# Mutating a nanobody against an archaeal SpoVT-AbrB protein

The target is a SpoVT-AbrB domain-containing protein from Archaea.

Target sequence: MVGENISSVDTKGRVLIPQGLRDALSLKAGERVILELDTATKTIHLSPSHEKKLLRLQIMLDDKPGSLASAATSLAEMGVDLVNTHSHSSDRGEKAVWTVDCNPGKATVQDIKANLGKVWAKLLSAEWE

Starting nanobody, numbered sequentially along the chain: QVQLVESGGGLVQAGASLRLSCAASGSLSFDGFAFFGWYRQAPGKQRELVAAIDSDDGSTNYADSVKGRFTISRDRAKNMVYLQMNSLKPEDTAVYYCNFVAYGFRRNALSWGQGTQVTVSS

Modelled complex:
């Protein structure tokens, strides 16, 4: 597939996404894509905007050391795929709130709530975006 | 894929020390966050975090029940993670597991070792 995946940036800053890649992503003309710069690798990641609805979780972490590691482990064991993660915020500054945008895979919101509770984390909200 | 192999468990008397080792191999580099951790699970109880070390900045975290007695450390050159356990108590009896959890752009990792038994007799 080398060669099929090479495209030039034109004078207007446009780049053709090769047909094979568009077919693999089920990307049609007129559909929106998400472009994200990865500054560490100096690459741009392109994802279809359609059907990539993300579940936004707000998770209250106990202020005990290791709470993030435990919560991350629990999510990973359930197959939850984190797409975006944000620094926490707190209404009173007493406990951290970890906000993540995820693809939950096969995990339900109830699965996530129950398993986070086992590691002293509390699911505050789960909203599709 | 990350592979983890623990060693160093055994039977000891209360007050003794043990050092657990975890040899890590595979792709350990992630552009998000990553932790090595030691967990333990006693019979009939849920697995609990004992200690964690941030893979990037080396900061450490401990469960309250082990603070001051246990120390997690890492040898980056050898890809080893250690748990030094001092002043062991019967309630420290458990199977101890090393884990690695990472979330990065485009990929995540979760790996567990097979566990090593630590038994502390009174």
């Amino acid at each position: 597939m080398v060669g099929e995946n090479i495209s030039s940036v034109d004078t207007k800053g446009r780049v053709l996404i090769p047909q094979g890649l568009r077919d693999a992503l089920s990307l049609k003309a007129g559909e929106r894509v998400i472009l994200e710069l990865d500054t560490a690798t100096k690459t741009i990641h392109l994802s279809p905007s359609h059907e990539k609805k993300l579940l936004r979780l707000q998770i209250m972490l106990d202020d005990k050391p290791g709470s993030l590691a435990s919560a991350a482990t629990s999510l990973a064991e359930m197959g939850v795929d984190l797409v975006n993660t944000h620094s926490h915020s707190s209404d009173r500054g007493e406990k951290a709130v970890w906000t993540v945008d995820c693809n939950p895979g096969k995990a339900t919101v109830q699965d996530i709530k129950a398993n986070l509770g086992k590691v002293w984390a509390k699911l505050l909200s789960a909203e599709w975006e | 894929q990350v592979q983890l192999v623990e060693s160093g468990g055994g039977l000891v008397q209360a007050g003794a020390s043990l050092r657990l080792s975890c040899a890590a191999s595979g792709s350990l580099s992630f552009d998000g966050f990553a932790f090595f951790g030691w967990y333990r699970q006693a019979p009939g109880k849920q697995r609990e975090l004992v200690a964690a070390i941030d893979s990037d900045d080396g900061s450490t975290n401990y469960a309250d029940s082990v603070k001051g007695r246990f120390t997690i450390s890492r040898d980056r050159a050898k890809n080893m993670v250690y748990l030094q356990m001092n002043s062991l108590k019967p309630e420290d009896t458990a199977v101890y597991y090393c884990n690695f959890v990472a979330y990065g752009f485009r990929r995540n990792a979760l790996s567990w070792g097979q566990g090593t038994q630590v038994t502390v007799s009174s």

All structures and binding effects here are computed, and only experiments could confirm them.

## CDR1, CDR3 and the patch around target Leu82

The first mutant combines Phe30Tyr and Asp31Gly in CDR1 with Gly104Arg in CDR3. Predicted affinity increases, and it replaces the starting design as the incumbent. Positions 30 and 31 make no lasting contact before or after, while the new Arg104 just reaches the target's Asp38. Elsewhere, binder Phe33 and Tyr103 gain contacts with target Leu82 and Val83, respectively. Removing an acid and adding a base may suit the acidic target strand nearby, but no single mutation can be credited.

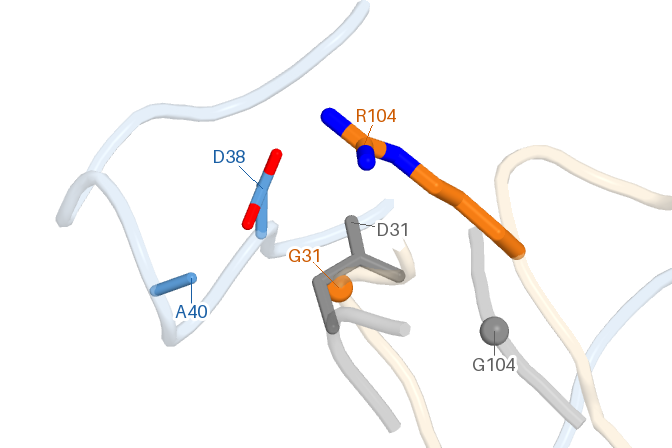
Asp31Gly and Gly104Arg near target Asp38 and Ala40, with old side chains gray, new ones orange and target residues blue. Throughout, dashed lines are the polar contacts of just the one model drawn; the text goes by what most predictions agree on, which may be fewer bonds.

Asn108Leu, in CDR3, is superior by the score and is carried forward. The asparagine hydrogen-bonds to the backbone of target Val80 and Leu82. Leucine gives up those bonds and settles against Ala72, Leu75 and Ala76 on the target's helix, while still touching Leu82. These side chains form a nonpolar patch, and covering it probably pays more than the hydrogen bonds do, since polar groups must shed water to make them.

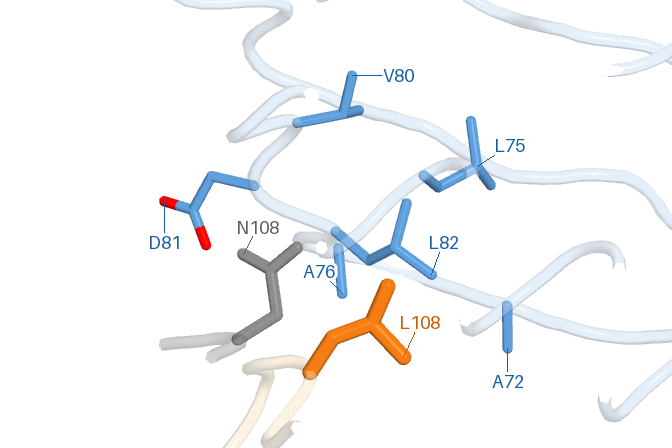
Asn108Leu beside target Ala72, Leu75, Ala76 and Leu82.

With Leu108Lys at the same position, predicted affinity decreases sharply, so the incumbent keeps its leucine. The lysine leaves the patch and lies against target Gly79 and Val80. Its charged tip would be costly to bury among nonpolar residues, which plausibly explains the move and the loss.

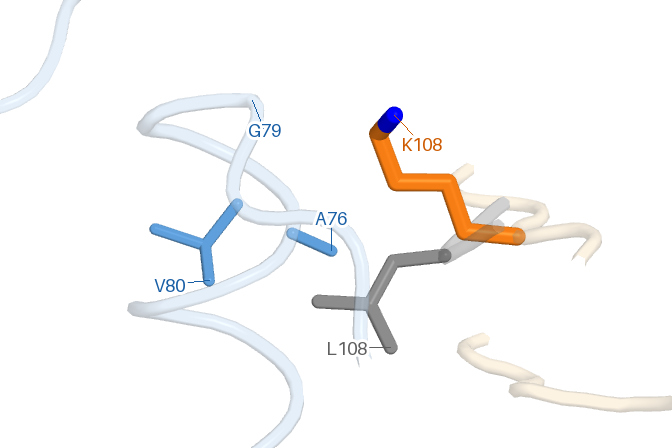
Leu108Lys near target Ala76, Gly79 and Val80, with the old binder laid onto the new pose.

## CDR2, CDR1 and the target loop at Pro65

Next comes Asn61Gly in CDR2, which increases predicted affinity and joins the incumbent. The asparagine rests against target Lys64, Pro65, Gly66 and Trp120, whereas glycine only grazes Pro65 and Trp120. However, the backbone of binder Tyr62 now hydrogen-bonds to Lys64, binder Phe35 reaches Gly66, and binder Lys67 no longer sits near the like charge of Lys64. Removing a side chain seems to let the surrounding surfaces fit better.

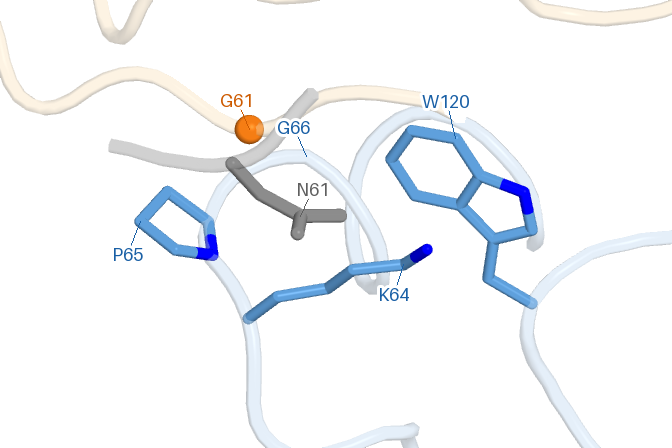
Asn61Gly beside target Lys64, Pro65, Gly66 and Trp120.

A mutant carrying Gly31Ser in CDR1 and the reversions Gly61Asn and Leu108Asn is inferior by the score and is dropped. Ser31, like the glycine, hardly reaches the target. Asn61 returns to target Pro65 and Gly66, and Asn108 trades the helix contacts for its earlier backbone hydrogen bonds. A new salt bridge from binder Asp64 to target Lys64 is not enough to compensate. Undoing two helpful mutations is the likely cause.

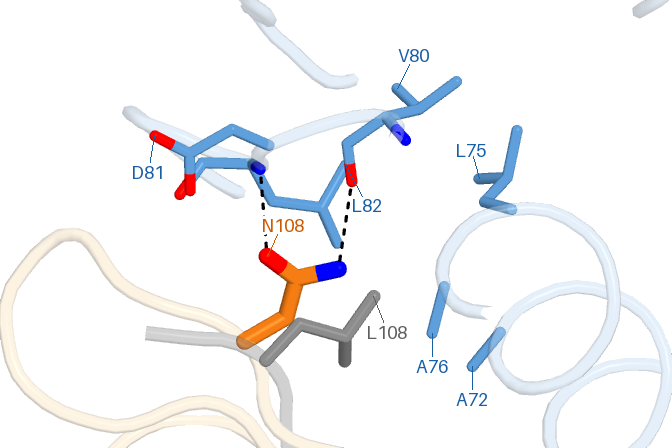
Leu108Asn beside target Ala72, Leu75, Ala76, Val80 and Leu82.

Gly31Met, in CDR1, leaves predicted affinity essentially unchanged, and the incumbent stands. Glycine skims target Asp38 and Thr39, while methionine extends to lie against Glu36. An added contact need not help: a flexible, nonpolar side chain probably gains little beside an acid.

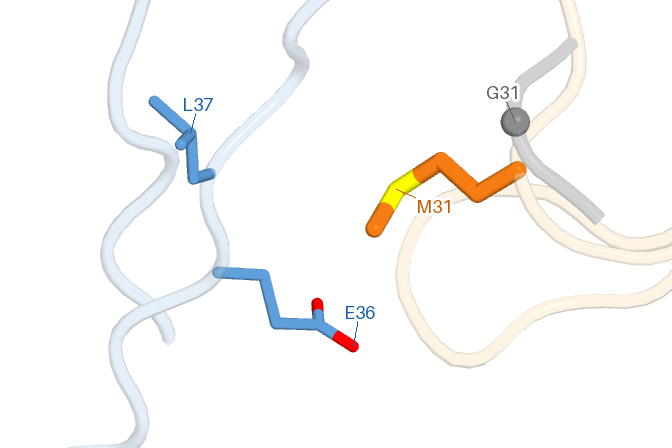
Gly31Met near target Glu36 and Leu37, with the old binder laid onto the new pose.

Gly32Val and Phe35Trp in CDR1 arrive together with Phe105Ser in CDR3. The mutant is superior by the score and becomes the incumbent. Val32 comes just within reach of target Thr85. Trp35 keeps the phenylalanine's contacts with target Gly66 and Ala69 and exchanges Leu68 for Pro65, a reasonable partner for a broad ring. Ser105 abandons the ring contacts with target Asp38 and His45, but its backbone hydrogen-bonds to Glu36. Binder Tyr103 also gains a bond to the backbone of target Leu82. The benefit cannot be divided among the three mutations.

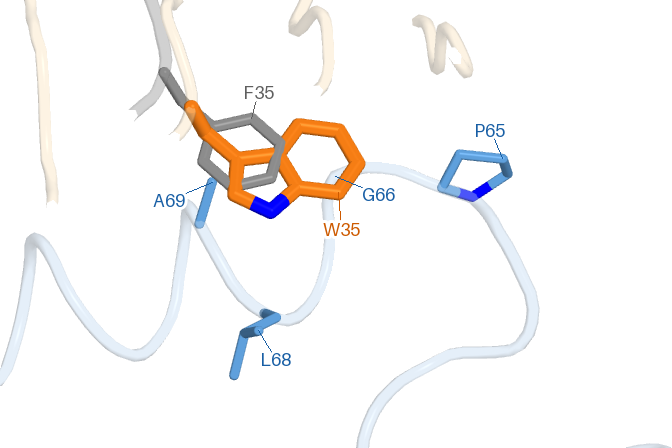
Phe35Trp beside target Pro65, Gly66, Leu68 and Ala69.

## The loops facing the target's helix and strands

Three CDR3 mutations, Tyr103Arg, Ser105Lys and Leu110His, make a mutant that is far inferior by the score and is discarded. No reliable complex emerges, so only the old contacts can be read. Tyr103 hydrogen-bonds to the backbone of target Leu82 and Val83 and leans on Leu82 and Thr85. Ser105 bonds to target Glu36, and Leu110 covers Thr73, Ala76 and Glu77. Charged or polar replacements for the tyrosine and leucine could disrupt both the strand and helix contacts.

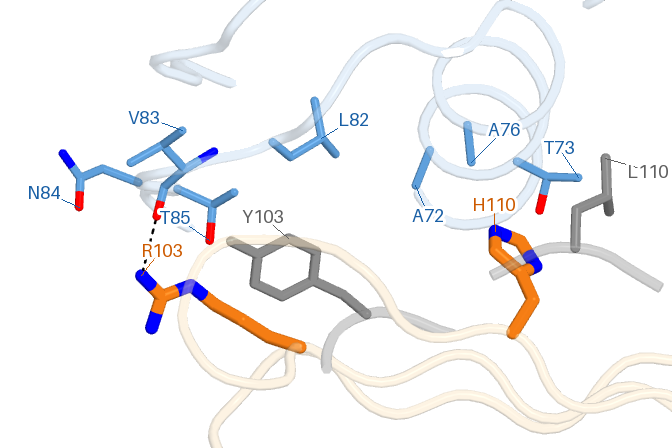
Tyr103Arg and Leu110His near target Thr73, Ala76, Leu82, Val83 and Thr85.

When Tyr30Trp and Phe33Asp in CDR1 are combined with Leu108Glu in CDR3, predicted affinity decreases steeply and the incumbent is retained. The binder's placement is again too uncertain to interpret. In the incumbent, Tyr30 is peripheral, but Phe33 sits against target Leu68, Ala72 and Trp98, and Leu108 covers the neighboring patch. Putting carboxylates on these nonpolar surfaces is the likeliest problem.

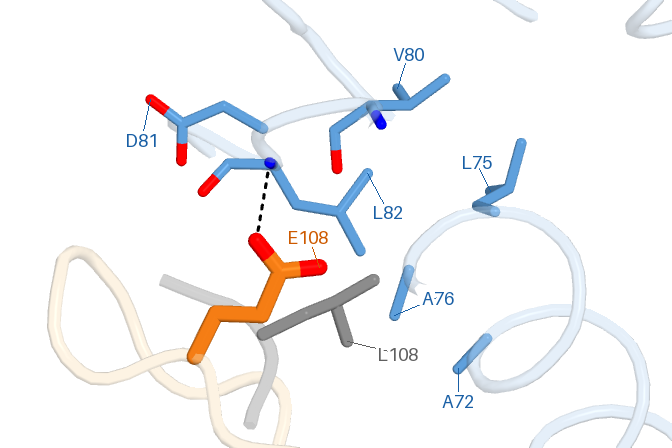
Leu108Glu beside target Ala72, Leu75, Ala76 and Leu82.

Ala52Asp in CDR2, with Tyr103Gln and Ser105His in CDR3, is far inferior by the score and is not kept. Asp52 presses against target Gly66, which alanine only brushes, bringing a charge to a residue that cannot balance it. Gln103 still touches target Leu82 but lacks the tyrosine's hydrogen bonds, and His105 swaps the Glu36 bond for contact with target His45. The bond from binder Tyr62 to target Lys64 disappears too, so the damage looks widespread.

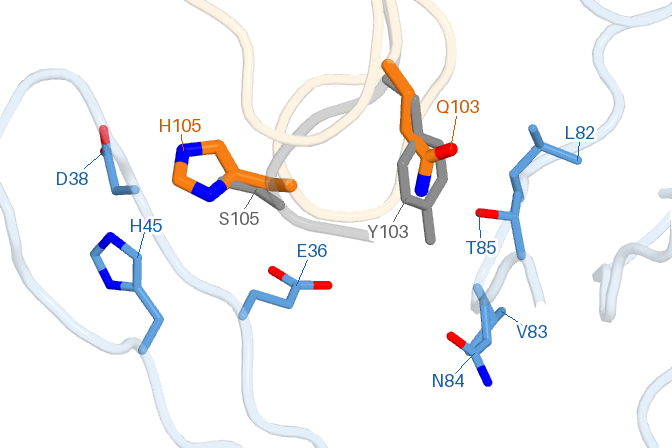
Tyr103Gln and Ser105His near target Glu36, His45, Leu82 and Val83.

Another CDR3 mutant carries Tyr103Ser, Arg106Gly and Leu108Met. Predicted affinity decreases greatly, and the incumbent stays. Ser103 scarcely reaches target Leu82. Gly106 loses the arginine's contacts with target Ile34 and Ser47 and its backbone bond to Glu36. Met108 still covers much of the nonpolar patch, though not Leu75. Loss of Tyr103 is a suspect, since every mutant that replaces it fares badly, but it is never changed alone.

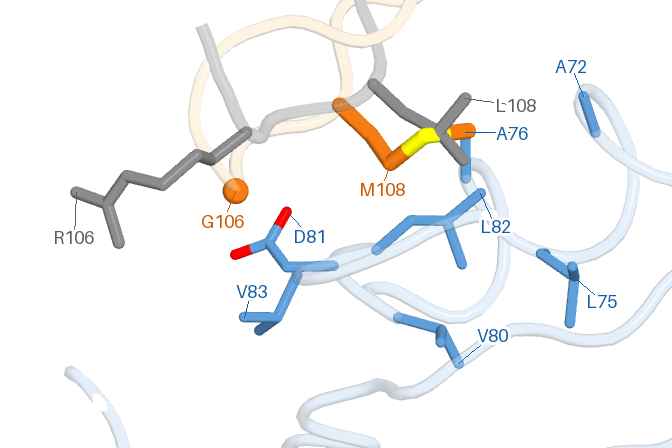
Leu108Met and Arg106Gly near target Ala72, Ala76, Asp81, Leu82 and Val83.

Tyr30His, in CDR1, is about level with the incumbent by the score and is not adopted. Tyrosine lightly touches the target from Asp38 to Ala40, and histidine makes no lasting contact. The backbone bonds from binder Ser105 and Arg106 to target Glu36 also vanish, suggesting that neither they nor the tyrosine contribute much.

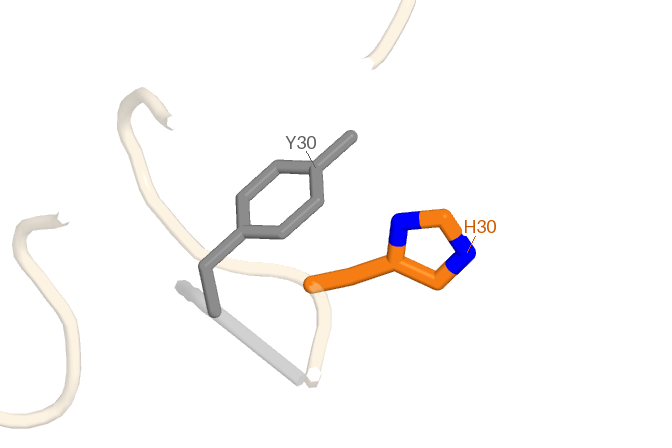
Tyr30His, with no target residue close enough to be drawn.

## Around target Pro65 and Thr73

Ser29Ala in CDR1, Thr60Gly in CDR2 and Asn99Gly in CDR3 together decrease predicted affinity by a wide margin, and none is kept. Ala29 gains a faint contact with target Ala40, and position 60 only brushes Pro65 with either residue. Gly99, however, loses the asparagine's hydrogen bond to target Thr73, and binder Trp112 loses its bond to Glu77. These polar links to the helix may well matter, although two new glycines could also loosen the nanobody's structure.

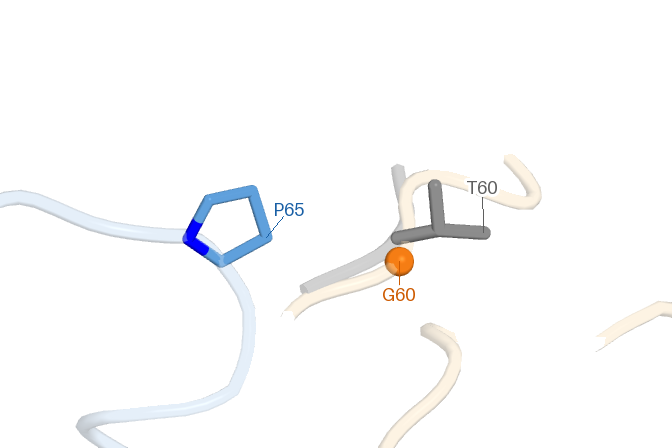
Thr60Gly beside target Pro65.

The reversion Gly61Asn, now made alone in CDR2, is far inferior by the score, so glycine remains. Asparagine contacts target Gly66 in place of glycine's light touch on Pro65 and Trp120. Meanwhile, binder Tyr62 loses its bond to target Lys64, Leu49 leaves target Ser70, and Tyr103 loses its bond to target Leu82. Mutations in both directions now favor glycine over asparagine, probably because the side chain hinders a close approach.

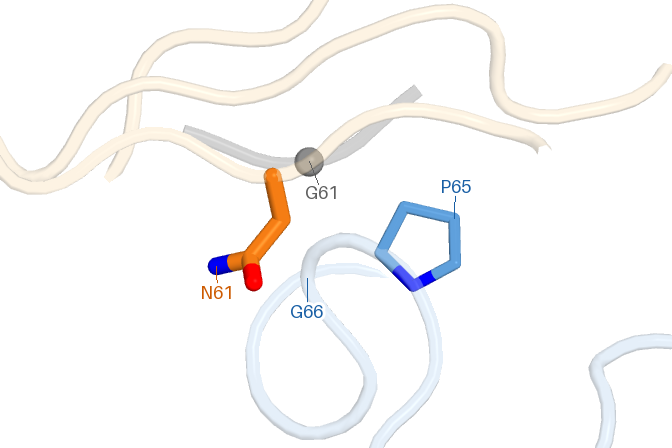
Gly61Asn beside target Pro65 and Gly66.

## Position 35 and the CDR3 side chains

For Trp35Gly in CDR1, Ala52Leu in CDR2 and Leu110Met in CDR3, predicted affinity decreases heavily, and the mutant is set aside. The model finds no dependable binding arrangement. Glycine removes the ring that covers target Pro65, Gly66 and Ala69, leucine may crowd Gly66, and methionine alters the contact with Thr73, Ala76 and Glu77. The missing ring is a plausible cause, but the effects are not separated.

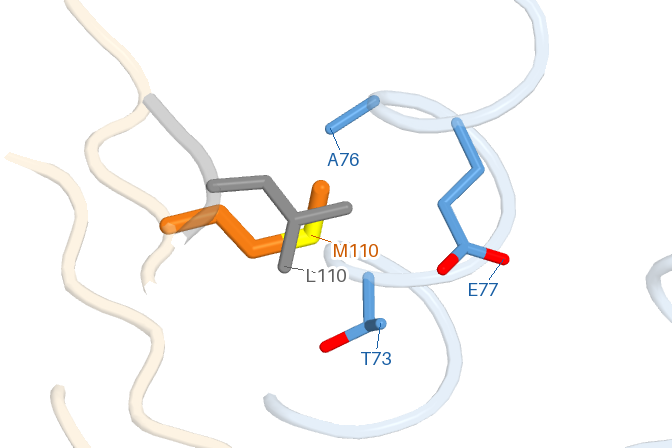
Leu110Met beside target Thr73, Ala76 and Glu77.

Trp35Phe in CDR1, joined by Arg104Gly and Arg106Gly in CDR3, roughly ties by the score, leaving the incumbent in place. Phe35 lies against target Leu68 and Ala69. Gly104 gives up a marginal contact with target Glu36, and Gly106 loses Ile34, Ser47 and the Glu36 bond. Unless gains and losses cancel, either aromatic ring serves at 35 and both arginines are dispensable. That makes Arg106Gly a less likely culprit in the earlier mutant with Tyr103Ser.

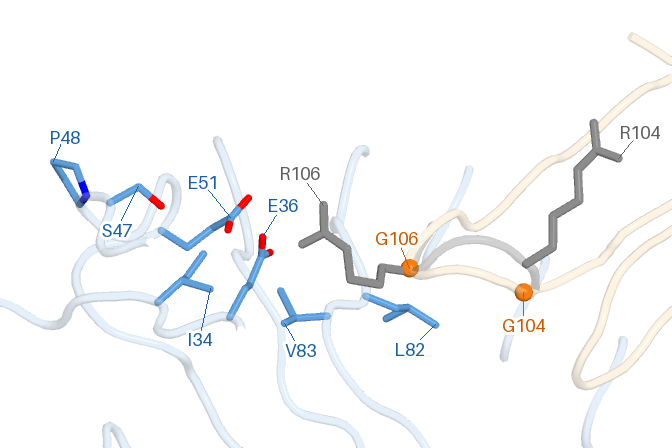
Arg106Gly and Arg104Gly near target Ile34, Glu36, Ser47 and Leu82.

Combining Trp35Val in CDR1 with Arg106Gln and Leu108Asn in CDR3 brings a large decrease in predicted affinity, and the incumbent holds. Val35 retains only target Ala69, and Gln106 shifts to target Val83. Asn108 again bonds to the backbone of target Val80 and Leu82, leaving Ala72 and Leu75 uncovered. Since position 106 appears tolerant, reduced nonpolar coverage at 35 and 108 is the better explanation.

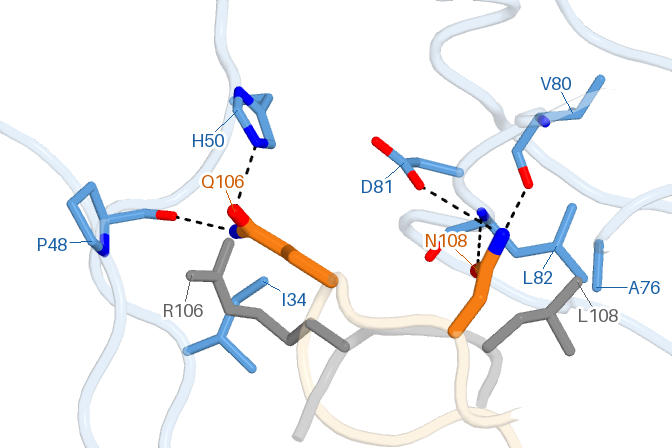
Arg106Gln and Leu108Asn near target Ile34, Ala76, Val80 and Leu82.

The mutant with Phe33Val in CDR1 and Arg106Gly and Leu108Ile in CDR3 is far inferior by the score and is rejected. It has no trustworthy pose from which to read new contacts. Valine may be too short to span target Leu68, Ala72 and Trp98 as phenylalanine does, and isoleucine, branched close to the backbone, may fit the patch less well than leucine. Being nonpolar is apparently not sufficient for at least one of these positions.

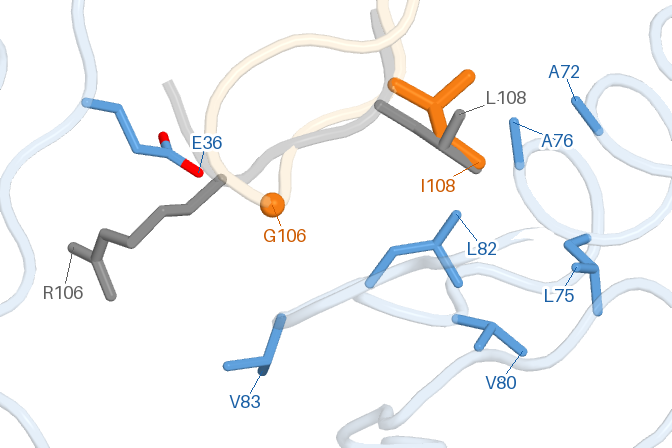
Arg106Gly and Leu108Ile near target Glu36, Ala72, Leu75, Ala76 and Leu82.

## What this target wants from a binder

The best design overall is the incumbent established by Gly32Val, Phe35Trp and Phe105Ser. It also carries Phe30Tyr, Asp31Gly, Asn61Gly, Gly104Arg and Asn108Leu. It is far superior to the start by the score, and its interface is predicted with confidence.

Final sequence: QVQLVESGGGLVQAGASLRLSCAASGSLSYGVFAWFGWYRQAPGKQRELVAAIDSDDGSTGYADSVKGRFTISRDRAKNMVYLQMNSLKPEDTAVYYCNFVAYRSRRLALSWGQGTQVTVSS

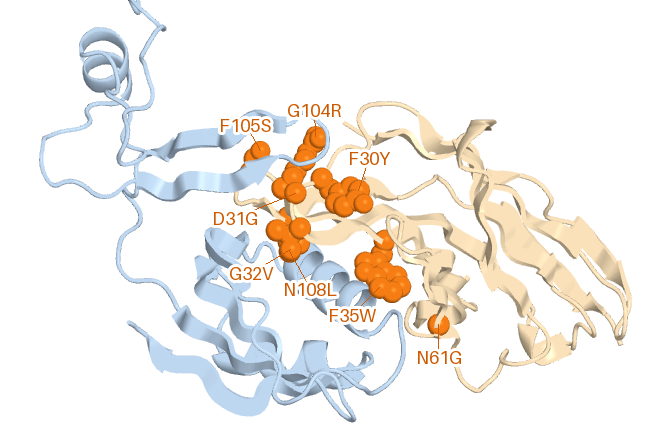
The final complex, with the target pale blue, the binder pale orange and side chains that differ from the start as orange spheres.

The predictions favor nonpolar coverage of the target's helix and the adjoining Leu82, with room left beside Pro65 and Gly66. Single mutations give the firmest guidance: leucine at binder position 108 and glycine at 61.

Combined mutants suggest keeping phenylalanine at 33 against target Leu68, Ala72 and Trp98, an aromatic ring at 35 over Ala69, and tyrosine at 103 to bond with the backbone of Leu82 and Val83. They also point, less firmly, to Leu110 along the helix and Asn99 opposite target Thr73. The framework adds a hydrogen bond from Tyr39 to target Thr73, plus a salt bridge from Arg47 and a hydrogen bond from Trp112 to target Glu77, though these binder residues are never mutated.

Binder positions 30, 31, 104 and 106 appear to allow some freedom. The predictions argue against charged or polar side chains on the nonpolar patch, asparagine at 61, and shrinking the rings at 33, 35 and 103 to small residues.